Side-chain replacements in a nanobody directed at an ECF sigma factor

The target was an RNA polymerase sigma-70 factor (ECF subfamily) from Flavobacteriaceae, possibly a single domain of it.

Target sequence: MESKVIDHLFRHHSGKMVSVLTRIFGLAHLEVIEDAVQDTFIQASISWRHKQPDNPEAWLTQAAKNRVLDIFRKLKS

Starting nanobody, numbered sequentially rather than by an antibody scheme: QVQLVESGGGLVQVGGSLRLSCVVSGSTFKDETVGWYRQAPGKRREMVADIIADIETRYAGSVKGRFTISRDNAKKTSYLQMNNVKPEDTGVYYCRLLDLDEYWGQGTQVTVSS

Predicted structure:
Amino acid sequence: MESKVIDHLFRHHSGKMVSVLTRIFGLAHLEVIEDAVQDTFIQASISWRHKQPDNPEAWLTQAAKNRVLDIFRKLKS
Amino acid sequence: QVQLVESGGGLVQVGGSLRLSCVVSGSTFKDETVGWYRQAPGKRREMVADIIADIETRYAGSVKGRFTISRDNAKKTSYLQMNNVKPEDTGVYYCRLLDLDEYWGQGTQVTVSS
């Protein structure tokens, strides 16, 4: 039943994640941020099959931040 | 926990140069946004410059071409090189570390004299 939790978090938390990441990375990168947030929920659906993290919202936000960083670091190289 | 300590403030003549330093402890200091803000008496705190991780550097229009922000991740330190300073650059300069949480230093005074 991980998908019900993840669907709920997507509907109720993804907007805050986009807002927080936009503050960190800037509005100019909104499309990259939105894509990273979506990718993060896909990754959660895989990663949480065995165990959901103790703080799912914090996990998602940190993972999305890491995804944005990964995207930009690949573009630089 | 996370602490930011600014240094290098002081008195500088118009047209002169000054370098500010911000040493960060309690953070890995590579994936965060580090920045410099300033506040003149009676004015709001305003952004001067920041560096988003190792990705992007941004400047306020009023300092572009005169100020340079940099970071040394090995020393967990950010620098603000202030060149060709003007009277309007006078104020308290604050270091800011932005991640999922936001942290501020205590500030260092810069006074530009004629």

All structures and binding effects described here came from computational prediction, not from experiment.

The first variant combined p.Glu32Asp in the binder's CDR1 with p.Ile52Val in CDR2. Glu32 had only grazed target Lys65, and Ile52 had rested against target Phe25. The binder's predicted hold on the target was stronger. Val52 kept the Phe25 contact, and Asp32 formed a salt bridge with Lys65, which also gained packing from binder Leu100 but lost its bridge to binder Asp99. Binder Ile55 left target Leu69. The shorter acid may have been better placed to meet the lysine, although neither replacement was tested alone. Both were carried forward in the parent, the design against which subsequent variants were compared.

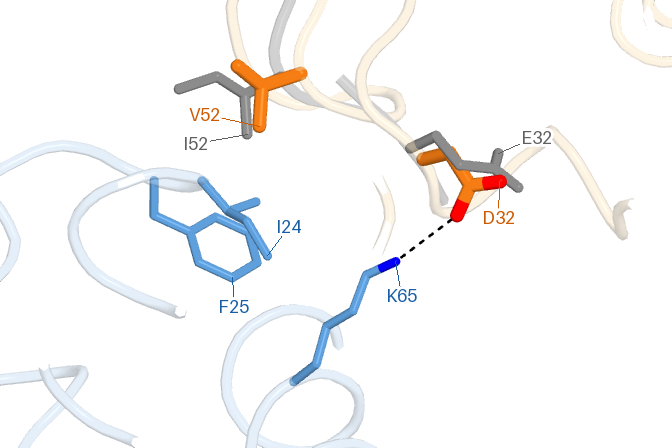
The p.Ile52Val and p.Glu32Asp replacements with target Ile24, Phe25 and Lys65, showing old side chains in gray, new ones in orange and target residues in blue. Throughout, dashed lines are the polar contacts of just the one model drawn; a bond that most other predictions lack is treated as absent in the text.

Two CDR2 replacements, p.Asp54Leu and p.Arg58Trp, were made together. Asp54 had lain against target Arg73, formed a salt bridge with it and shared a backbone hydrogen bond with target Lys76; Arg58 had brushed target Ile24. Given these changes, the binder was expected to bind far worse. No reliable complex emerged. Leucine cannot pair with arginine's charge, a plausible cost, but the bulky tryptophan may also have contributed.

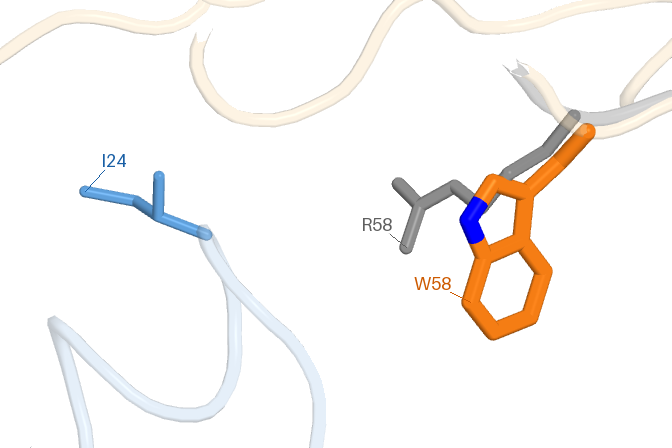
The p.Arg58Trp replacement beside target Ile24, with the variant overlaid on the parent's pose.

Another variant carried p.Ala53Tyr in CDR2 and p.Arg96Gln in CDR3. Ala53 had lightly touched target Leu69 and Arg73, while Arg96 had sat near the like charge of target Arg23. This variant was predicted to bind much less avidly than the parent. Its position on the target was uncertain. Any relief of charge repulsion was apparently outweighed, perhaps because tyrosine needed more room than alanine had occupied.

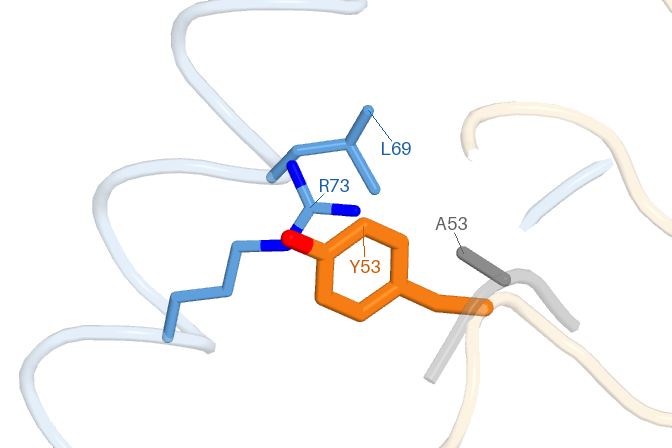
The p.Ala53Tyr replacement near target Leu69 and Arg73, superimposed on the parent's pose.

The p.Asp32Tyr and p.Leu98Ile pair altered the salt-bridge partner of target Lys65 and a CDR3 leucine nestled against target Arg23 and Ile24. In the model, it appeared to compromise binding severely. Ile98 retained both neighbours, but Tyr32 made no lasting contact. Binder Thr33, Arg58 and Leu100 gained backbone-involving hydrogen bonds along target residues 23 to 25, while Asp54 and Leu100 lost packing against target Arg73 and Lys65, respectively. Losing the charge pair may have let the binder shift.

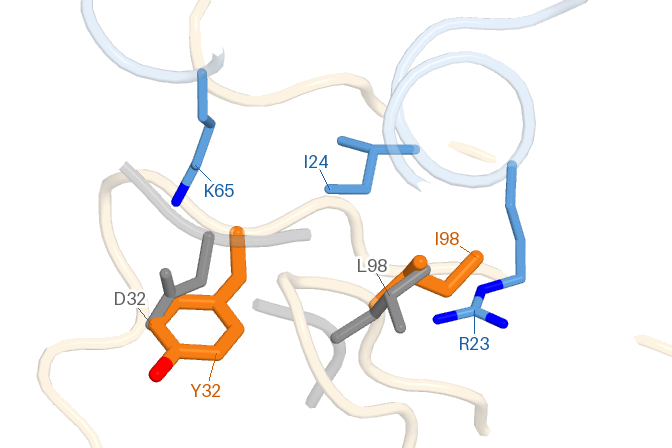
The p.Leu98Ile and p.Asp32Tyr replacements with target Arg23, Ile24 and Lys65.

In CDR3, p.Leu98Trp was combined with p.Glu102Gln. Both original residues had leaned on target Arg23, with Leu98 also reaching Ile24 and Glu102 supplying a salt bridge. The modelled hold on the target was weaker. Trp98 preserved the leucine's contacts, whereas Gln102 no longer engaged the target steadily. Neutralizing the acid was the more visible loss, though a cost from the larger ring could not be excluded.

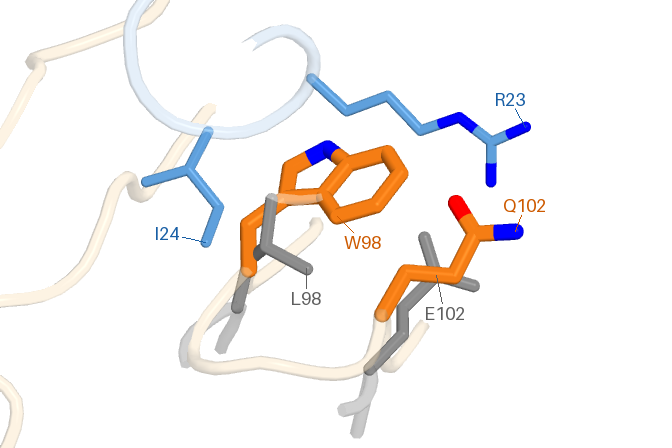
The p.Leu98Trp and p.Glu102Gln replacements beside target Arg23 and Ile24.

The p.Asp32Asn replacement was paired with p.Leu100Trp in CDR3. Asp32 had bridged to target Lys65, and Leu100 had sat against target Thr61, Gln62 and Lys65. With this pair, the binder was expected to bind worse. Asn32 offered Lys65 a neutral hydrogen bond, and binder Asp99 regained its salt bridge there. Trp100 kept Thr61 but traded its other partners for target Met17, Val20 and Leu21. That hydrophobic contact apparently did not offset the weaker pairing at position 32 or the loss of the leucine's fit.

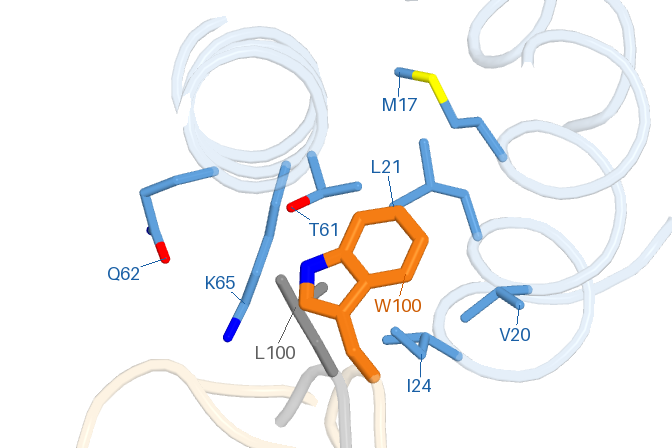
The p.Leu100Trp replacement among target Met17, Val20, Leu21, Ile24, Thr61, Gln62 and Lys65.

A further variant joined p.Asp54His, at the contact with target Arg73 and Lys76, to p.Leu98Tyr, at the contact with target Arg23 and Ile24. It was predicted to bind far less avidly than the parent. The model found no dependable arrangement. Histidine lacks aspartate's negative charge, which probably mattered beside two basic residues; the tyrosine's share was unknown.

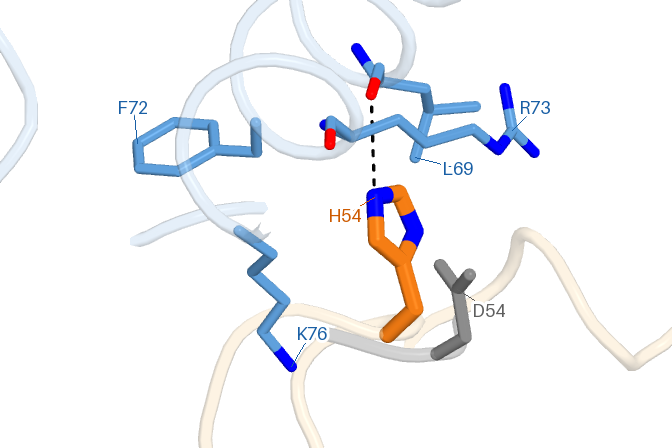
The p.Asp54His replacement with target Leu69, Phe72, Arg73 and Lys76.

The p.Asp31Lys and p.Asp54Phe replacements affected both salt-bridge partners of target Arg73. Asp31, in CDR1, had also contacted target Leu69 and made a backbone hydrogen bond with target Lys65. Computationally, the pair appeared to impair binding greatly. Lys31 kept only Leu69, while Phe54 spread across target Leu69, Phe72, Arg73 and Lys76. Binder Thr33 gained a hydrogen bond to the target Ile24 backbone, and binder Lys30 no longer sat near Arg73. Aromatic packing seemed a poor substitute for acids on this positively charged surface.

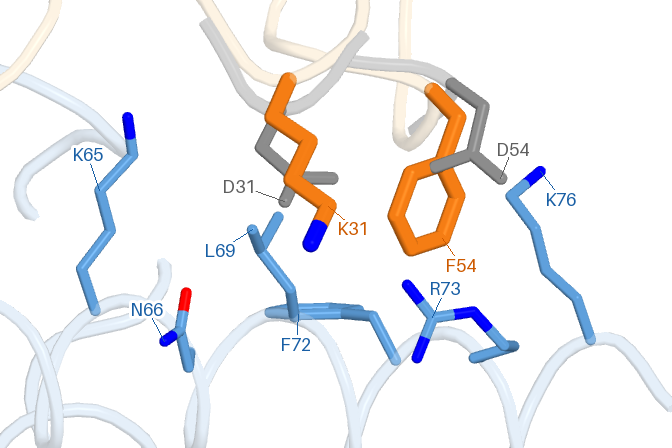
The p.Asp54Phe and p.Asp31Lys replacements with target Lys65, Leu69, Phe72, Arg73 and Lys76.

In the p.Asp31Pro and p.Leu100Ser variant, the original residues had touched target Lys65, Leu69 and Arg73, and target Thr61, Gln62 and Lys65, respectively. The predicted hold was much weaker. No trustworthy binding geometry was obtained. Proline removes the charge and constrains the backbone, while serine offers little nonpolar surface, so either could have been responsible.

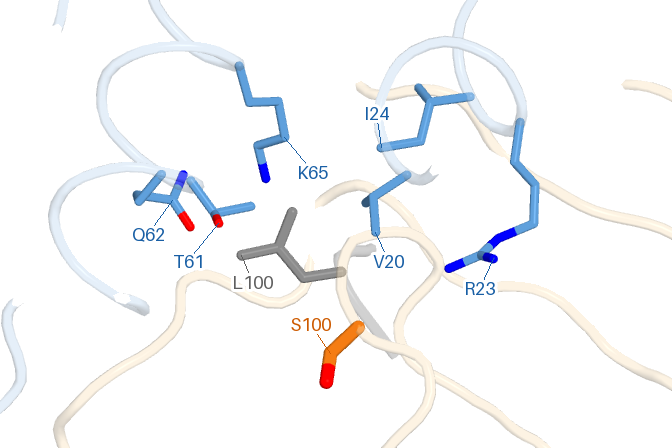
The p.Leu100Ser replacement near target Val20, Arg23, Ile24, Thr61, Gln62 and Lys65.

The p.Asp54Glu replacement lengthened the acid facing target Arg73 and Lys76, and p.Leu98Gln put an amide beside target Arg23 and Ile24. So modified, the binder was expected to bind far worse. Glu54 kept the backbone bond with Lys76 but lost both interactions with Arg73, while Gln98 retained its neighbours. Binder Thr33 bonded to the target Ile24 backbone, and binder Asp99 bridged to target Lys65. Charge alone thus seemed insufficient at position 54, where length probably mattered too.

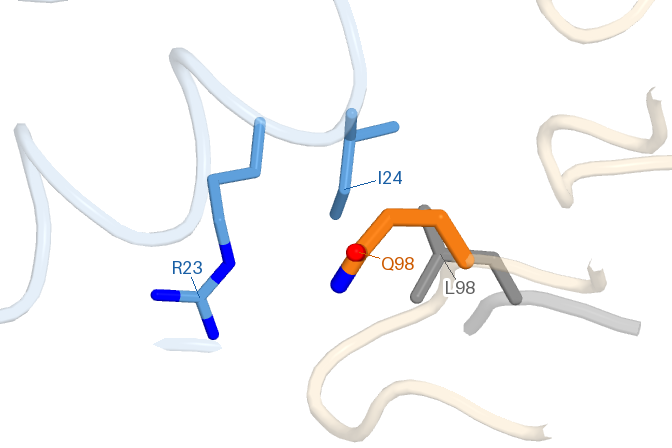
The p.Leu98Gln replacement beside target Arg23 and Ile24.

The combination of p.Asp54Tyr and p.Glu102Trp exchanged the acids paired with target Arg73 and Arg23, respectively, for aromatics. Its predicted binding was much less avid than the parent's. The binder could not be placed with confidence. Aromatic rings can stack against arginine, but here they presumably failed to make up for the salt bridges.

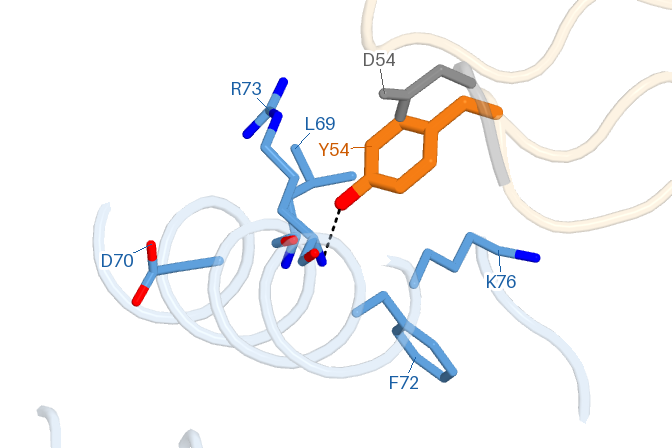
The p.Asp54Tyr replacement with target Leu69, Asp70, Phe72, Arg73 and Lys76.

Within CDR3, p.Arg96Glu reversed the charge near target Arg23, and p.Leu100Val shortened the side chain against target Thr61, Gln62 and Lys65. The calculations suggested a large loss of binding. Glu96 did form a salt bridge with Arg23, and binder Arg58 bonded to the target Ile24 backbone. However, Val100 lost Lys65, and binder Asp54 lost its packing against target Arg73. These contacts did not readily explain so large a decline.

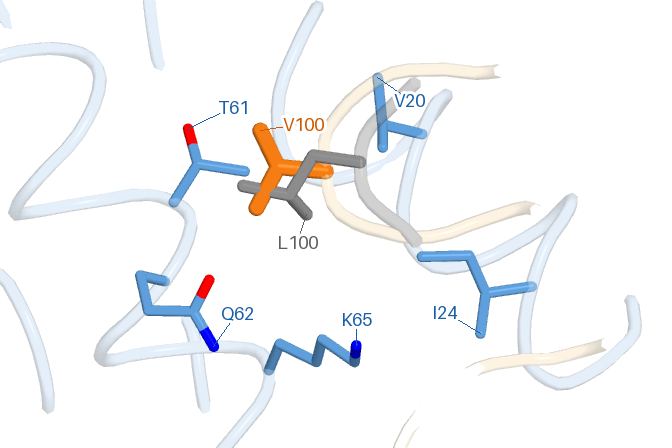
The p.Leu100Val replacement near target Val20, Ile24, Thr61, Gln62 and Lys65.

The p.Asp31His replacement was tested with p.Ala53Tyr. Both original residues had adjoined target Leu69 and Arg73, Asp31 through packing and a salt bridge, Ala53 only marginally. The binder's computed hold was far weaker. The complex was poorly defined, consistent with a lost charge pair, crowding by two rings in the same region, or both.

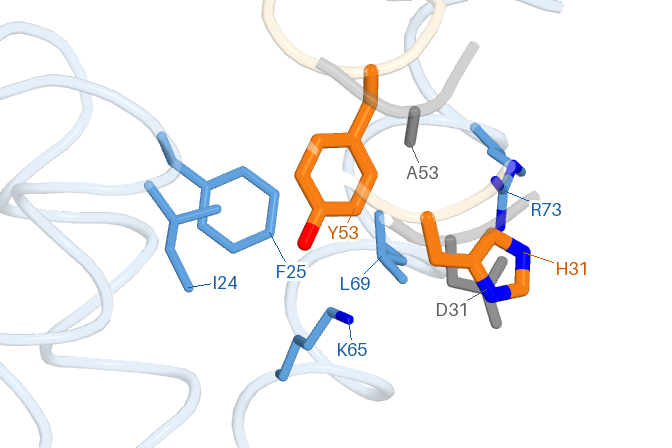
The p.Asp31His and p.Ala53Tyr replacements with target Ile24, Phe25, Lys65, Leu69 and Arg73.

Adjacent CDR3 positions received p.Leu98Phe and p.Asp99Trp. Leu98 had rested on target Arg23 and Ile24, whereas Asp99 had only skimmed target Ile24 and Lys65. With these replacements, the binder was expected to bind much worse. No convincing pose resulted, possibly because neighbouring aromatics were too bulky for this stretch of the loop.

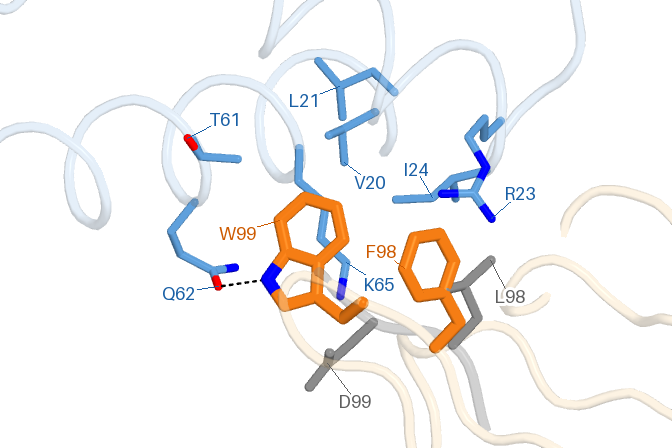
The p.Asp99Trp and p.Leu98Phe replacements among target Val20, Leu21, Arg23, Ile24, Thr61, Gln62 and Lys65.

One variant paired p.Asp31Gln with p.Glu56Tyr in CDR2. Asp31 had engaged target Lys65, Leu69 and Arg73, while Glu56 had made glancing contact with target Phe25 and His29. It was predicted to bind far less avidly than the parent. Its docking was unresolved. Glutamine can hydrogen bond but cannot form a salt bridge, which fitted the decline seen whenever Asp31 was replaced.

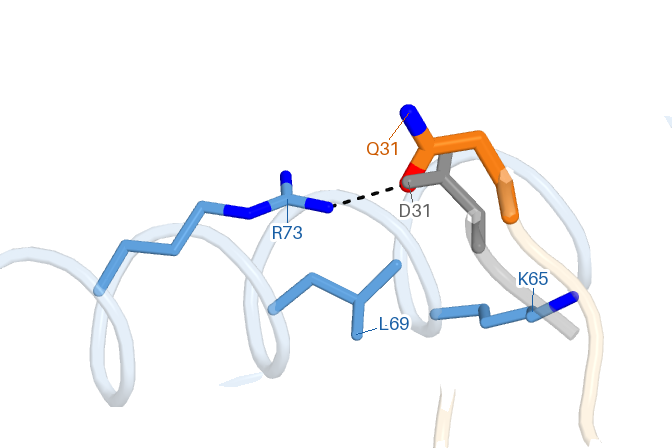
The p.Asp31Gln replacement beside target Lys65, Leu69 and Arg73.

The p.Asp54Asn and p.Asp99Tyr replacements involved one aspartate bridged to target Arg73 and another at the fringe of target Ile24 and Lys65. Together they appeared, in the prediction, to compromise binding heavily. No credible complex was modelled. Asparagine preserves aspartate's size without its charge, again suggesting a need for the acid at position 54, although Tyr99 confounded the comparison.

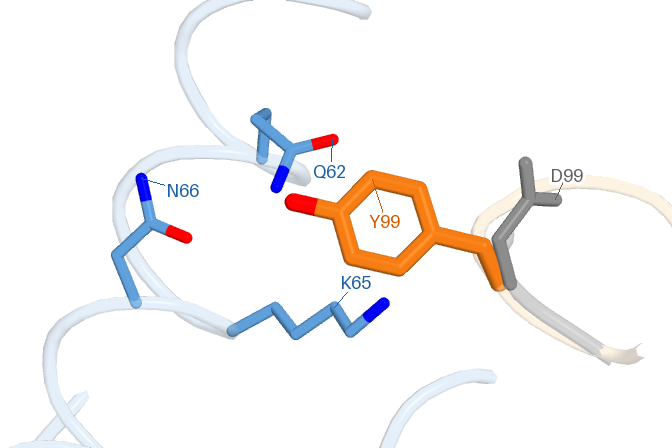
The p.Asp99Tyr replacement near target Gln62, Lys65 and Asn66, laid onto the parent's pose.

The p.Ala53Met and p.Asp99Glu pair extended two side chains that had made only slight contact, Ala53 with target Leu69 and Arg73, and Asp99 with target Ile24 and Lys65. The predicted hold was much weaker. The binder's orientation remained uncertain. As with tyrosine, methionine may have exceeded the space at position 53; keeping an acid at position 99 did not protect the variant.

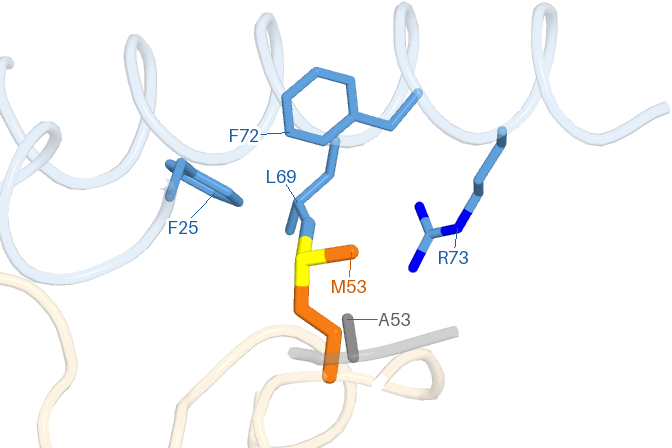
The p.Ala53Met replacement with target Phe25, Leu69, Phe72 and Arg73.

In another CDR3 variant, p.Leu98Val shortened the residue against target Arg23 and Ile24, and p.Asp99Phe enlarged the one that brushed target Ile24 and Lys65. Given both, the binder was expected to bind far worse. The model did not settle on a pose. Valine may have reached too little of the target, or phenylalanine may have crowded the loop.

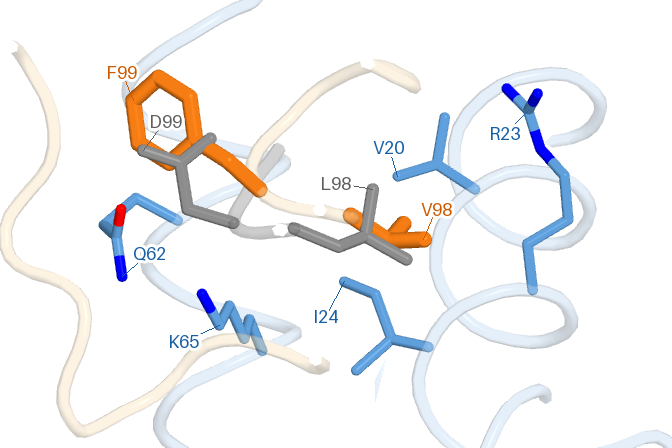
The p.Leu98Val and p.Asp99Phe replacements with target Val20, Arg23, Ile24, Gln62 and Lys65.

The p.Thr57Glu replacement in CDR2 was combined with p.Asp99Ile. Thr57 had made no persistent target contact, and Asp99 had lain at the edge of target Ile24 and Lys65. This variant was predicted to bind more avidly than the parent. Ile99 made a backbone hydrogen bond with Lys65, while Glu57 still had no steady partner. A compact, branched residue may have positioned the loop better than aromatics or acids did, and Glu57 may have complemented the basic surface from a distance. The two effects were not separated, and both replacements were retained.

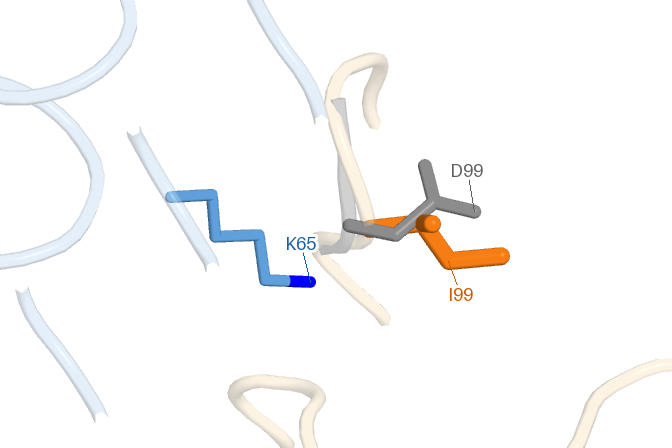
The p.Asp99Ile replacement beside target Lys65.

That variant, carrying p.Glu32Asp, p.Ile52Val, p.Thr57Glu and p.Asp99Ile, was the best overall. It was predicted to bind far better than the starting nanobody, with moderate confidence in the modelled interface.

Final sequence: QVQLVESGGGLVQVGGSLRLSCVVSGSTFKDDTVGWYRQAPGKRREMVADIVADIEERYAGSVKGRFTISRDNAKKTSYLQMNNVKPEDTGVYYCRLLILDEYWGQGTQVTVSS

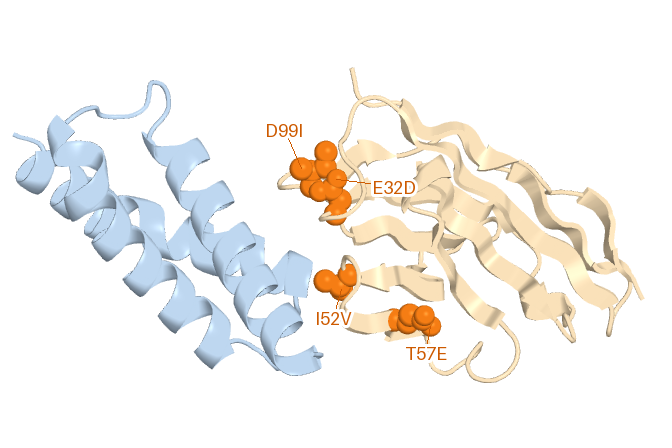
The final complex, with the target in pale blue, the binder in pale orange and side chains differing from the start as orange spheres.

Overall, the predictions favored acids positioned against the target's basic residues: binder Asp31 and Asp54 at target Arg73, Asp32 at target Lys65, and Glu102 at target Arg23. Medium-sized aliphatic residues supplied the packing, with binder Val52 on target Phe25, Ile55 on Phe72 and Arg73, Leu98 on Arg23 and Ile24, and Leu100 on Thr61 and Lys65. Backbone-involving hydrogen bonds linked binder Asp31 and Ile99 to target Lys65, Asp54 to Lys76, and Arg58 to Ile24.

The predictions disfavored neutralizing those acids, lengthening Asp54, enlarging Ala53, exchanging either CDR3 leucine, and introducing aromatics at any position tried. Replacing binder Arg96 brought no predicted gain despite its proximity to target Arg23. Because replacements were always made in pairs, these preferences remained inferences, best supported where a position had been changed repeatedly, as at Asp31, Asp54 and Leu98.